Designing a minibinder for universal stress protein UspA

How does a small protein grip a surface where oily side chains lie beside charged and polar ones? Covering hydrophobic groups is generally rewarding, but stripping water from polar groups carries a cost. This site on UspA, from Gammaproteobacteria, presents both kinds, mostly on loops and helices. The complexes described here are computer models, and the outcomes are predictions drawn from them, not measurements.

Target sequence: MFKTILMPIDLQETHLAVKAVKIAIDEARKHSAEIHVLTVIPGFGMPLVSTFFPDNTIKDAMKTVAKELKKYIASNIPNDITTHPHIAEGSPAERILNLAEKLKSDLIIIPSHAQSLGQVFLGSCAAKVVEHARCSVMVIKG

Starting binder, 65 residues: MSEEEFKEMKKQVKKSIDFAIFLLYLAILYFKQGDYKKAKKFFKAYIKTLKIVIEMIEELEKEEQ

Backbone model:
């Protein structure tokens, strides 16, 4: 039975997560599970780019994203379901797999981004997660 | 440049584009919140990042010839 659900969410594309969030809520209620919501922000692409930003710029960005994630959870997941926000920086697939291992998650629910050119750049990492995860993975096309 | 350097530059361009899109997201978010000082800061960062991306694409363009 699923007790620890990991659900990555792209705050830039929350419309793609509507169905996945509904399914995660249903699974959590069915199994009395907790939901871990992860947002991965992109890292710096180039060392030179990082020299244009003050040291605190990324910290401020992380704090802002954490605040938006908490708002998202409060608005979209009933408060009777135990929910934990998580923010990471880097490659989405790697961060999802690392957190799933750390939490010993038994289910990963991934909203899919499979259909557009913009998806290629911000992209669904579903294939990598399915290939490398040590737990069940549910890919929700929405 | 070498084949490996070309492949790595393409990878870095893609990462830099993803970062620029994230900066734009933050700029718009701060604008909606009324924090125009931060909104301007992140719009400027977005523009700087795109200029670097264009320079890198120009280098890739030269290698196609």
């Amino acid at each position: 039975m699923f007790k620890t659900i990991l659900m990555p969410i792209d705050l830039q594309e929350t419309h793609l997560a509507v169905k996945a969030v509904k399914i995660a809520i249903d699974e959590a209620r069915k199994h009395s599970a907790e939901i871990h919501v992860l947002t991965v922000i992109p890292g710096f692409g180039m060392p030179l780019v990082s020299t244009f930003f003050p040291d605190n710029t990324i910290k401020d960005a992380m704090k802002t994203v954490a605040k938006e994630l908490k708002k998202y959870i409060a608005s979209n997941i009933p408060n009777d379901i135990t929910t934990h926000p998580h923010i990471a920086e880097g490659s989405p697939a790697e961060r999802i797999l690392n957190l799933a291992e750390k939490l010993k998650s038994d289910l990963i629910i991934i909203p899919s981004h499979a259909q557009s050119l913009g998806q290629v750049f911000l992209g669904s990492c579903a294939a990598k997660v399915v290939e490398h995860a040590r737990c069940s993975v549910m890919v929700i096309k929405g | 440049m070498s084949e490996e350097e070309f492949k790595e530059m393409k990878k870095q361009v893609k990462k830099s584009i993803d970062f620029a899109i994230f900066l734009l997201y933050l700029a718009i978010l701060y604008f909606k919140q009324g924090d125009y000082k931060k909104a301007k800061k992140f719009f400027k960062a977005y523009i700087k990042t795109l200029k670097i991306v264009i320079e890198m694409i120009e280098e890739l363009e030269k290698e196609e010839q």

The binder meets the target with two helices. Target residues are always labelled as such, and all others belong to the binder. Each variant is made from and compared with the reference, the best design so far, initially the starting binder.

Can I order F19→Y without worrying about losing binding?

Result: No, binding is predicted to drop. F19, on the first helix, nestles among target F44, V49, F53 and I58. Tyrosine adds only a hydroxyl, yet the variant cannot be placed reliably, suggesting that this oily cluster accommodates a polar group poorly.

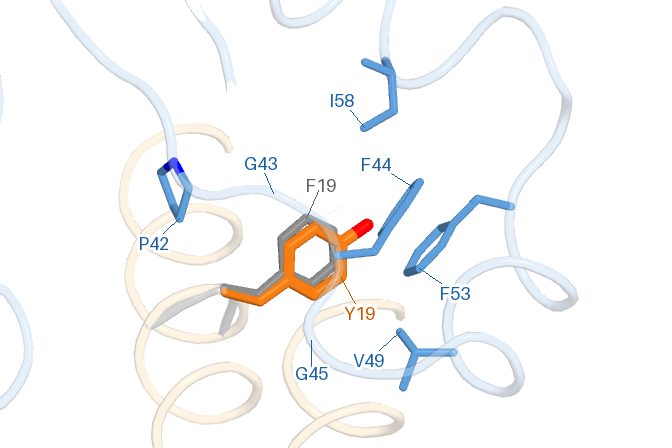
F19→Y laid onto the reference pose, with the old side chain gray, the new one orange, and target residues including F44, V49 and F53 blue. The close-ups each come from a single predicted structure, whose polar contacts are dashed; the discussion ignores those that don't recur across predictions.

Would the I52→D variant outcompete the reference for the target?

Result: No, it would be expected to lose. I52, on the second helix, rests against target V49 and F52. With aspartate, no dependable pose emerges, plausibly because these hydrophobic neighbours cannot replace the water around a charge.

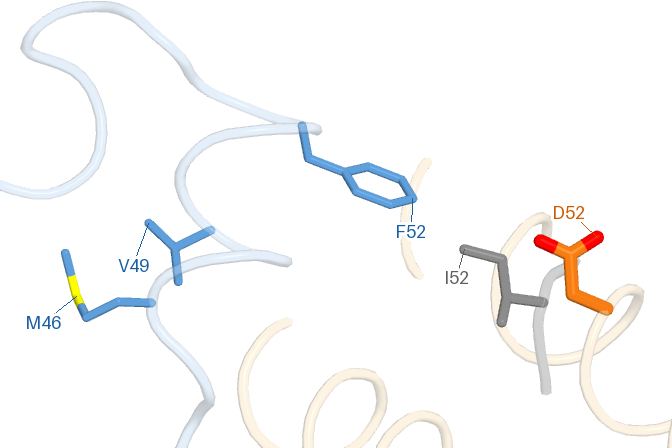
I52→D beside target M46, V49 and F52.

Does I17→T/A45→R/I52→E impair binding?

Result: Yes, modelled binding is impaired. I17 has no steady target partner, while A45 touches target F53 and I52 touches target V49 and F52. Two charges facing that oily patch may be the trouble, but the pose is uncertain and no replacement can be singled out.

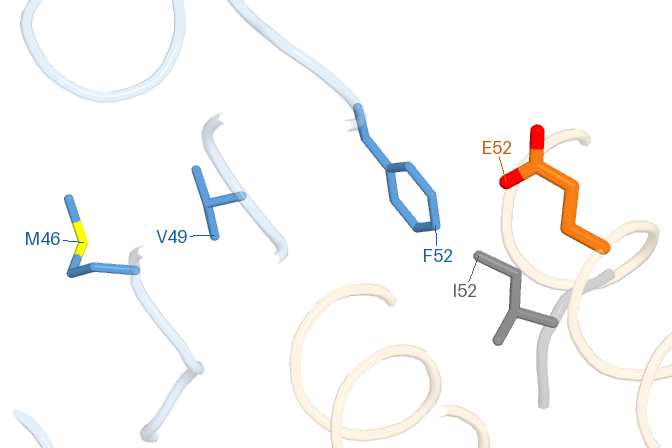
I52→E beside target M46, V49 and F52.

What's the binding verdict on Q12→F/F22→E/L26→F?

Result: Unfavorable, with weaker predicted binding. F22, on the first helix, lies against target I41, P42, A61 and V65. Glutamate there hydrogen-bonds to the backbone of target G45 but approaches the like charge of target E89. F12 and F26 find new hydrophobic partners, yet the binder shifts, parting from target L11 at Y25 and target E68 at L29. Repulsion and displacement may outweigh the gains.

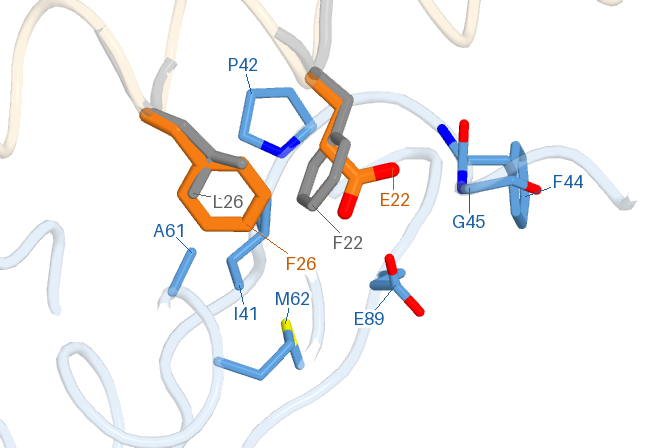
F22→E/L26→F near target I41, A61 and E89, with the old binder laid onto the new pose.

Is L26→K/A45→V enhancing, neutral or detrimental for affinity?

Result: Strongly detrimental, by prediction. L26, on the first helix, covers target A61, and A45 meets target F53. The variant finds no trustworthy placement. A buried lysine charge or crowding by branched valine could be responsible.

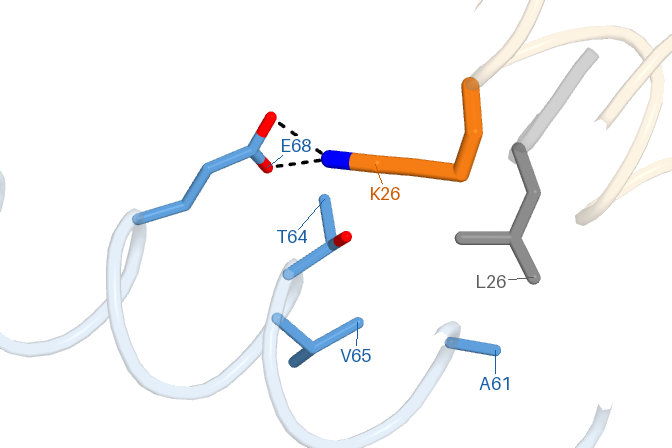
L26→K among target A61, T64, V65 and E68.

Can I order D18→S/L26→I/A45→G without sacrificing binding?

Result: Yes, predicted binding holds about steady, and the reference stays. Isoleucine preserves the hydrophobic contact with target A61, whereas S18 gives up target F121 and G45 only grazes target F53. The binder shifts, and new contacts with target P47 and L48 may offset losses at F19 and F22.

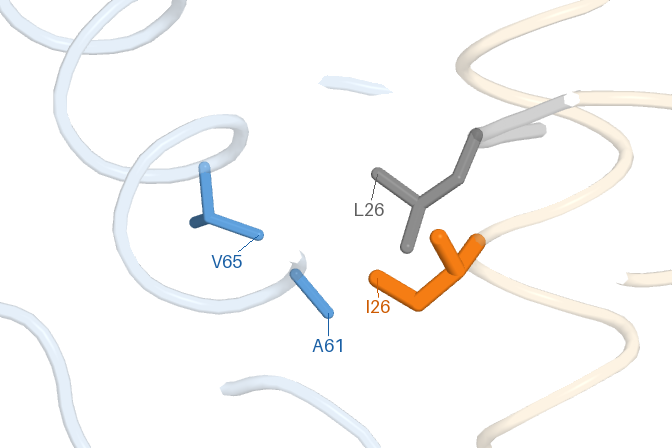
L26→I beside target A61 and V65.

Would the Y30→E variant outcompete the reference?

Result: Yes, it is predicted to, and it becomes the reference. Like tyrosine, glutamate at this first-helix position touches and hydrogen-bonds to target T64. L26 now also reaches target T64, and F42 meets target D60 and A61. Perhaps removing the ring lets the helices settle closer while keeping the bond.

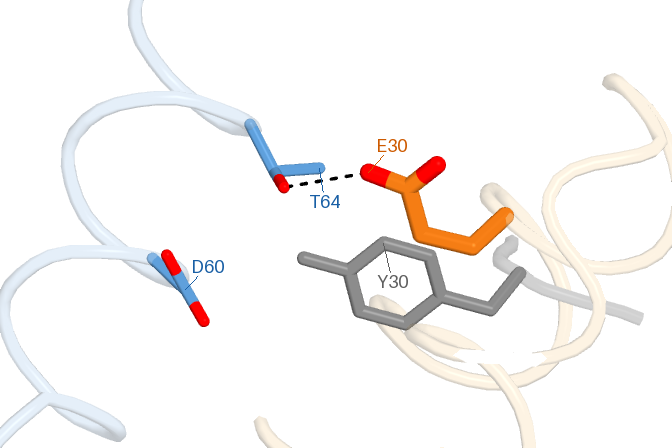
Y30→E near target D60 and T64.

Does F22→Y/E30→D/K38→R impair binding?

Result: Yes, computed binding weakens. D30 retains the hydrogen bond to target T64, and R38 adds another where lysine scarcely made contact. Position 22 trades target A61 for target Q12. Its new hydroxyl may suit the oily surroundings poorly, but the contacts do not clearly explain the loss.

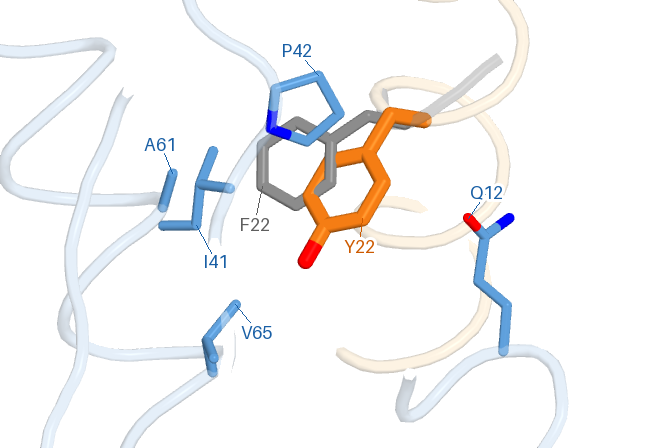
F22→Y among target Q12, I41, P42, A61 and V65.

What's the verdict on F19→L/Y25→V?

Result: Unfavorable, as weaker binding is expected. Leucine keeps target F44 but exchanges target V49, F53 and I58 for target P42 and M46. Y25, on the first helix, leans on target L11 and Q12, whereas valine merely brushes the latter. Lost reach at either position could matter.

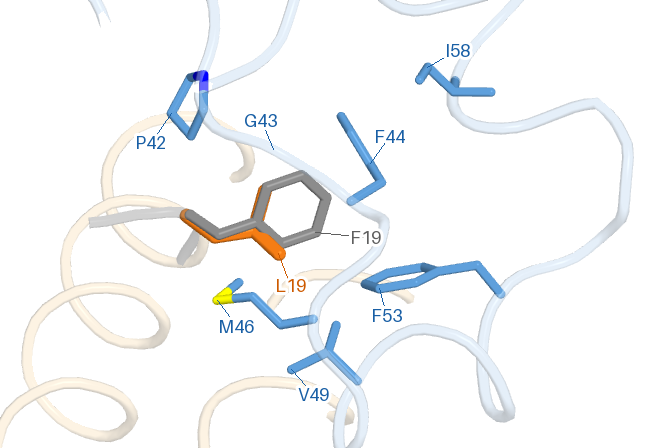
F19→L near target P42, F44, M46 and F53.

How should the effect of D18→Y/I21→R/F22→I on affinity be classified?

Result: Detrimental, with a large predicted loss. D18 and I21 hardly engage the target in the reference, while F22 fits against target I41, P42, A61 and V65. Losing that ring is a plausible cause, though three replacements and an unresolved pose leave room for doubt.

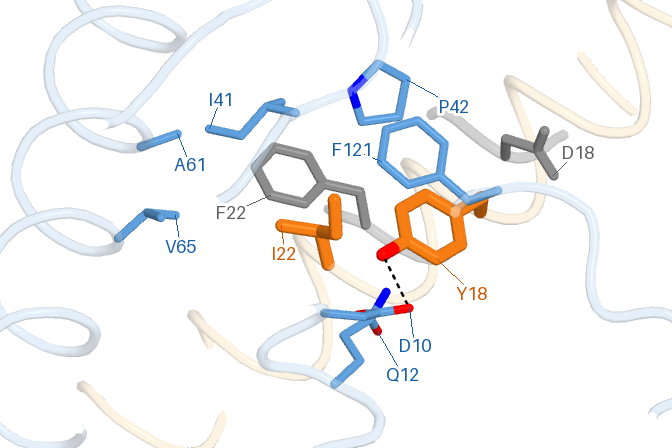
D18→Y/F22→I near target I41, P42, V65 and F121.

Can I order E30→M/A45→S/T49→Y and count on keeping binding?

Result: No, predicted binding falls sharply. Methionine still touches target T64 but loses the hydrogen bond. On the second helix, S45 gains a hydrogen bond to target T57, and Y49 presses on target F53, which threonine only skimmed. F19 loses target F53, so the new ring may disrupt existing packing.

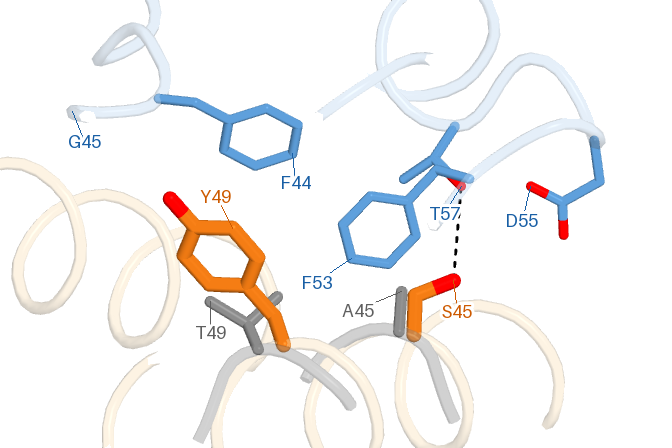
A45→S/T49→Y near target F44, F53 and T57.

Would L26→K alone outcompete the reference?

Result: No, it is predicted to lose badly. Leucine sits against target A61 and T64, and with lysine the complex has no reliable arrangement. This replacement suffices for a large loss without A45→V, probably because it brings a charge into a closely packed spot.

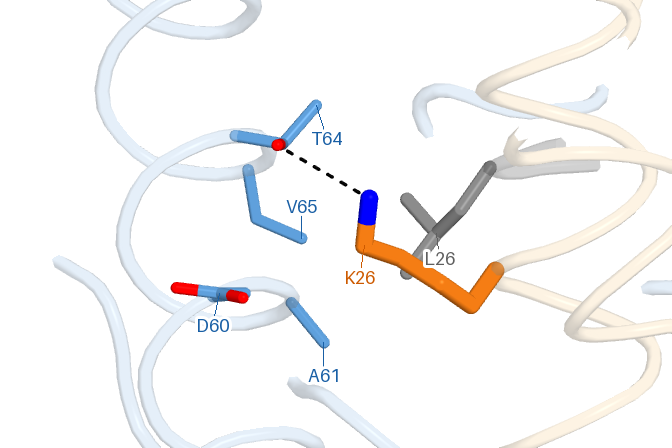
L26→K among target D60, A61, T64 and V65.

Does Q12→Y/Q33→Y impair binding?

Result: No, modelled binding is about the same, and the reference stays. Binder position 12 remains marginal to target G45 and M46. Y33 keeps glutamine's hydrogen bond to target E68 and adds one to target K71, while F22 loses target A61. Peripheral hydrogen bonds may earn little because water competes for them.

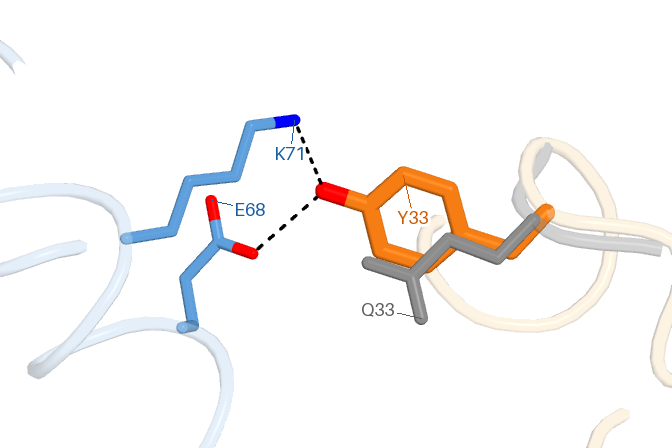
Q33→Y beside target E68 and K71.

What's the binding verdict on F19→M/Y25→W?

Result: Favorable, with stronger predicted binding, and both replacements are carried forward. M19 keeps target F44 and adds target P42, leaving its other partners, while L23 picks up target F53. W25 covers target L11 and Q12 as tyrosine did. A flexible chain and a broader ring may fit better, but their contributions cannot be separated.

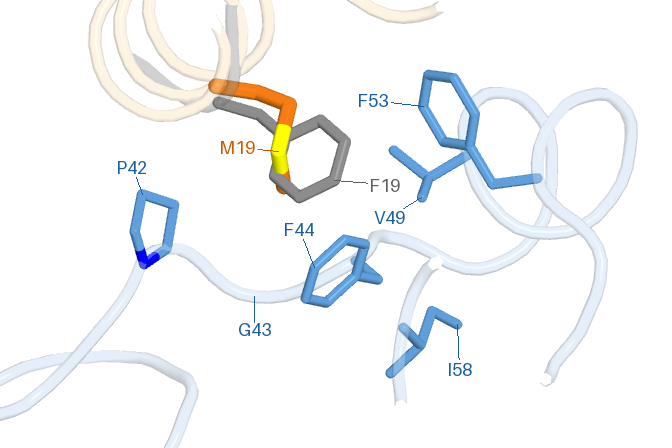
F19→M near target P42, F44 and F53.

Is L26→Q/M56→I enhancing, neutral or detrimental?

Result: Severely detrimental to computed affinity. Position 56 touches target L48 either way. Q26 still meets target A61 and T64, even hydrogen-bonding to the former's backbone, but Q33 loses its bond to target E68. Given the lysine result, burying a polar group at 26 is the likelier culprit.

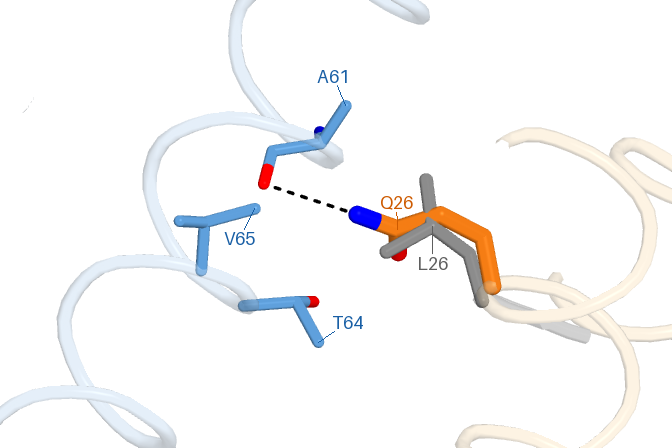
L26→Q beside target A61, T64 and V65.

Can I order L29→A/A45→L/I52→Y without worrying about binding?

Result: Yes, binding is expected to improve, and this variant becomes the reference. Each position keeps its partners: target E68 for A29, target F53 for L45, and target L48 and F52 for Y52. M19 and T49 gain target L48, and W25 reaches target E68, although Q33 loses its hydrogen bond there. Fuller packing may explain the joint gain.

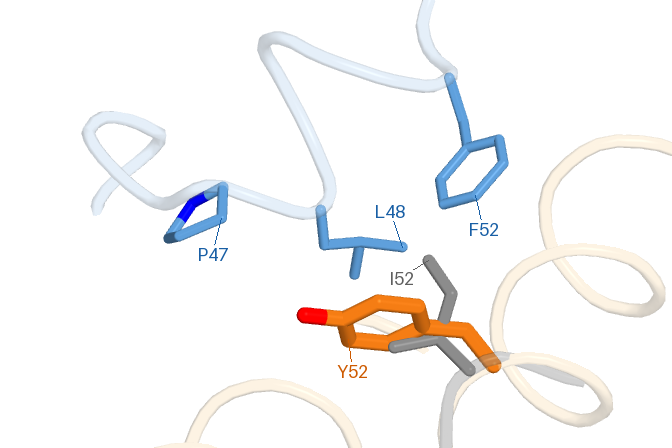
I52→Y beside target P47, L48 and F52.

The best design overall carries F19→M/Y25→W/L29→A/Y30→E/A45→L/I52→Y. It is predicted to bind far better than the start, and its interface is modelled with confidence.

Final sequence: MSEEEFKEMKKQVKKSIDMAIFLLWLAIAEFKQGDYKKAKKFFKLYIKTLKYVIEMIEELEKEEQ

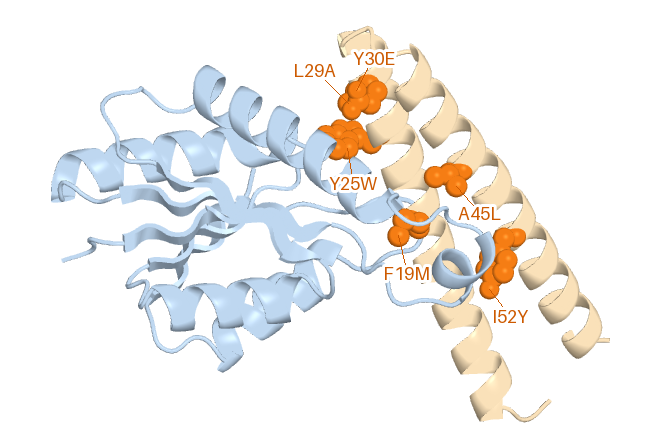
The final complex, with the target pale blue, the binder pale orange and side chains that differ from the start as orange spheres.

What, then, does this target want? The predictions favor a hydrophobic face on the first helix: methionine at 19 against target P42, F44, L48 and F53, phenylalanine at 22 against target I41, P42 and V65, and leucine at 26 over target A61 and T64. Beside these, they favor a broad aromatic at 25 for target L11 and Q12, and glutamate at 30 hydrogen-bonding to target T64. On the second helix, leucine at 45 and tyrosine at 52 cover target F53, L48 and F52, while K41 forms a salt bridge with target D60. Of the retained replacements, only Y30→E is tested alone, so the others are supported as combinations.

The predictions argue against lysine at 26, aspartate at 52 and tyrosine at 19. Less directly, they discourage glutamine at 26, replacing F22 or shrinking position 25. An extra hydrogen bond seems a poor trade for disturbing the hydrophobic centre.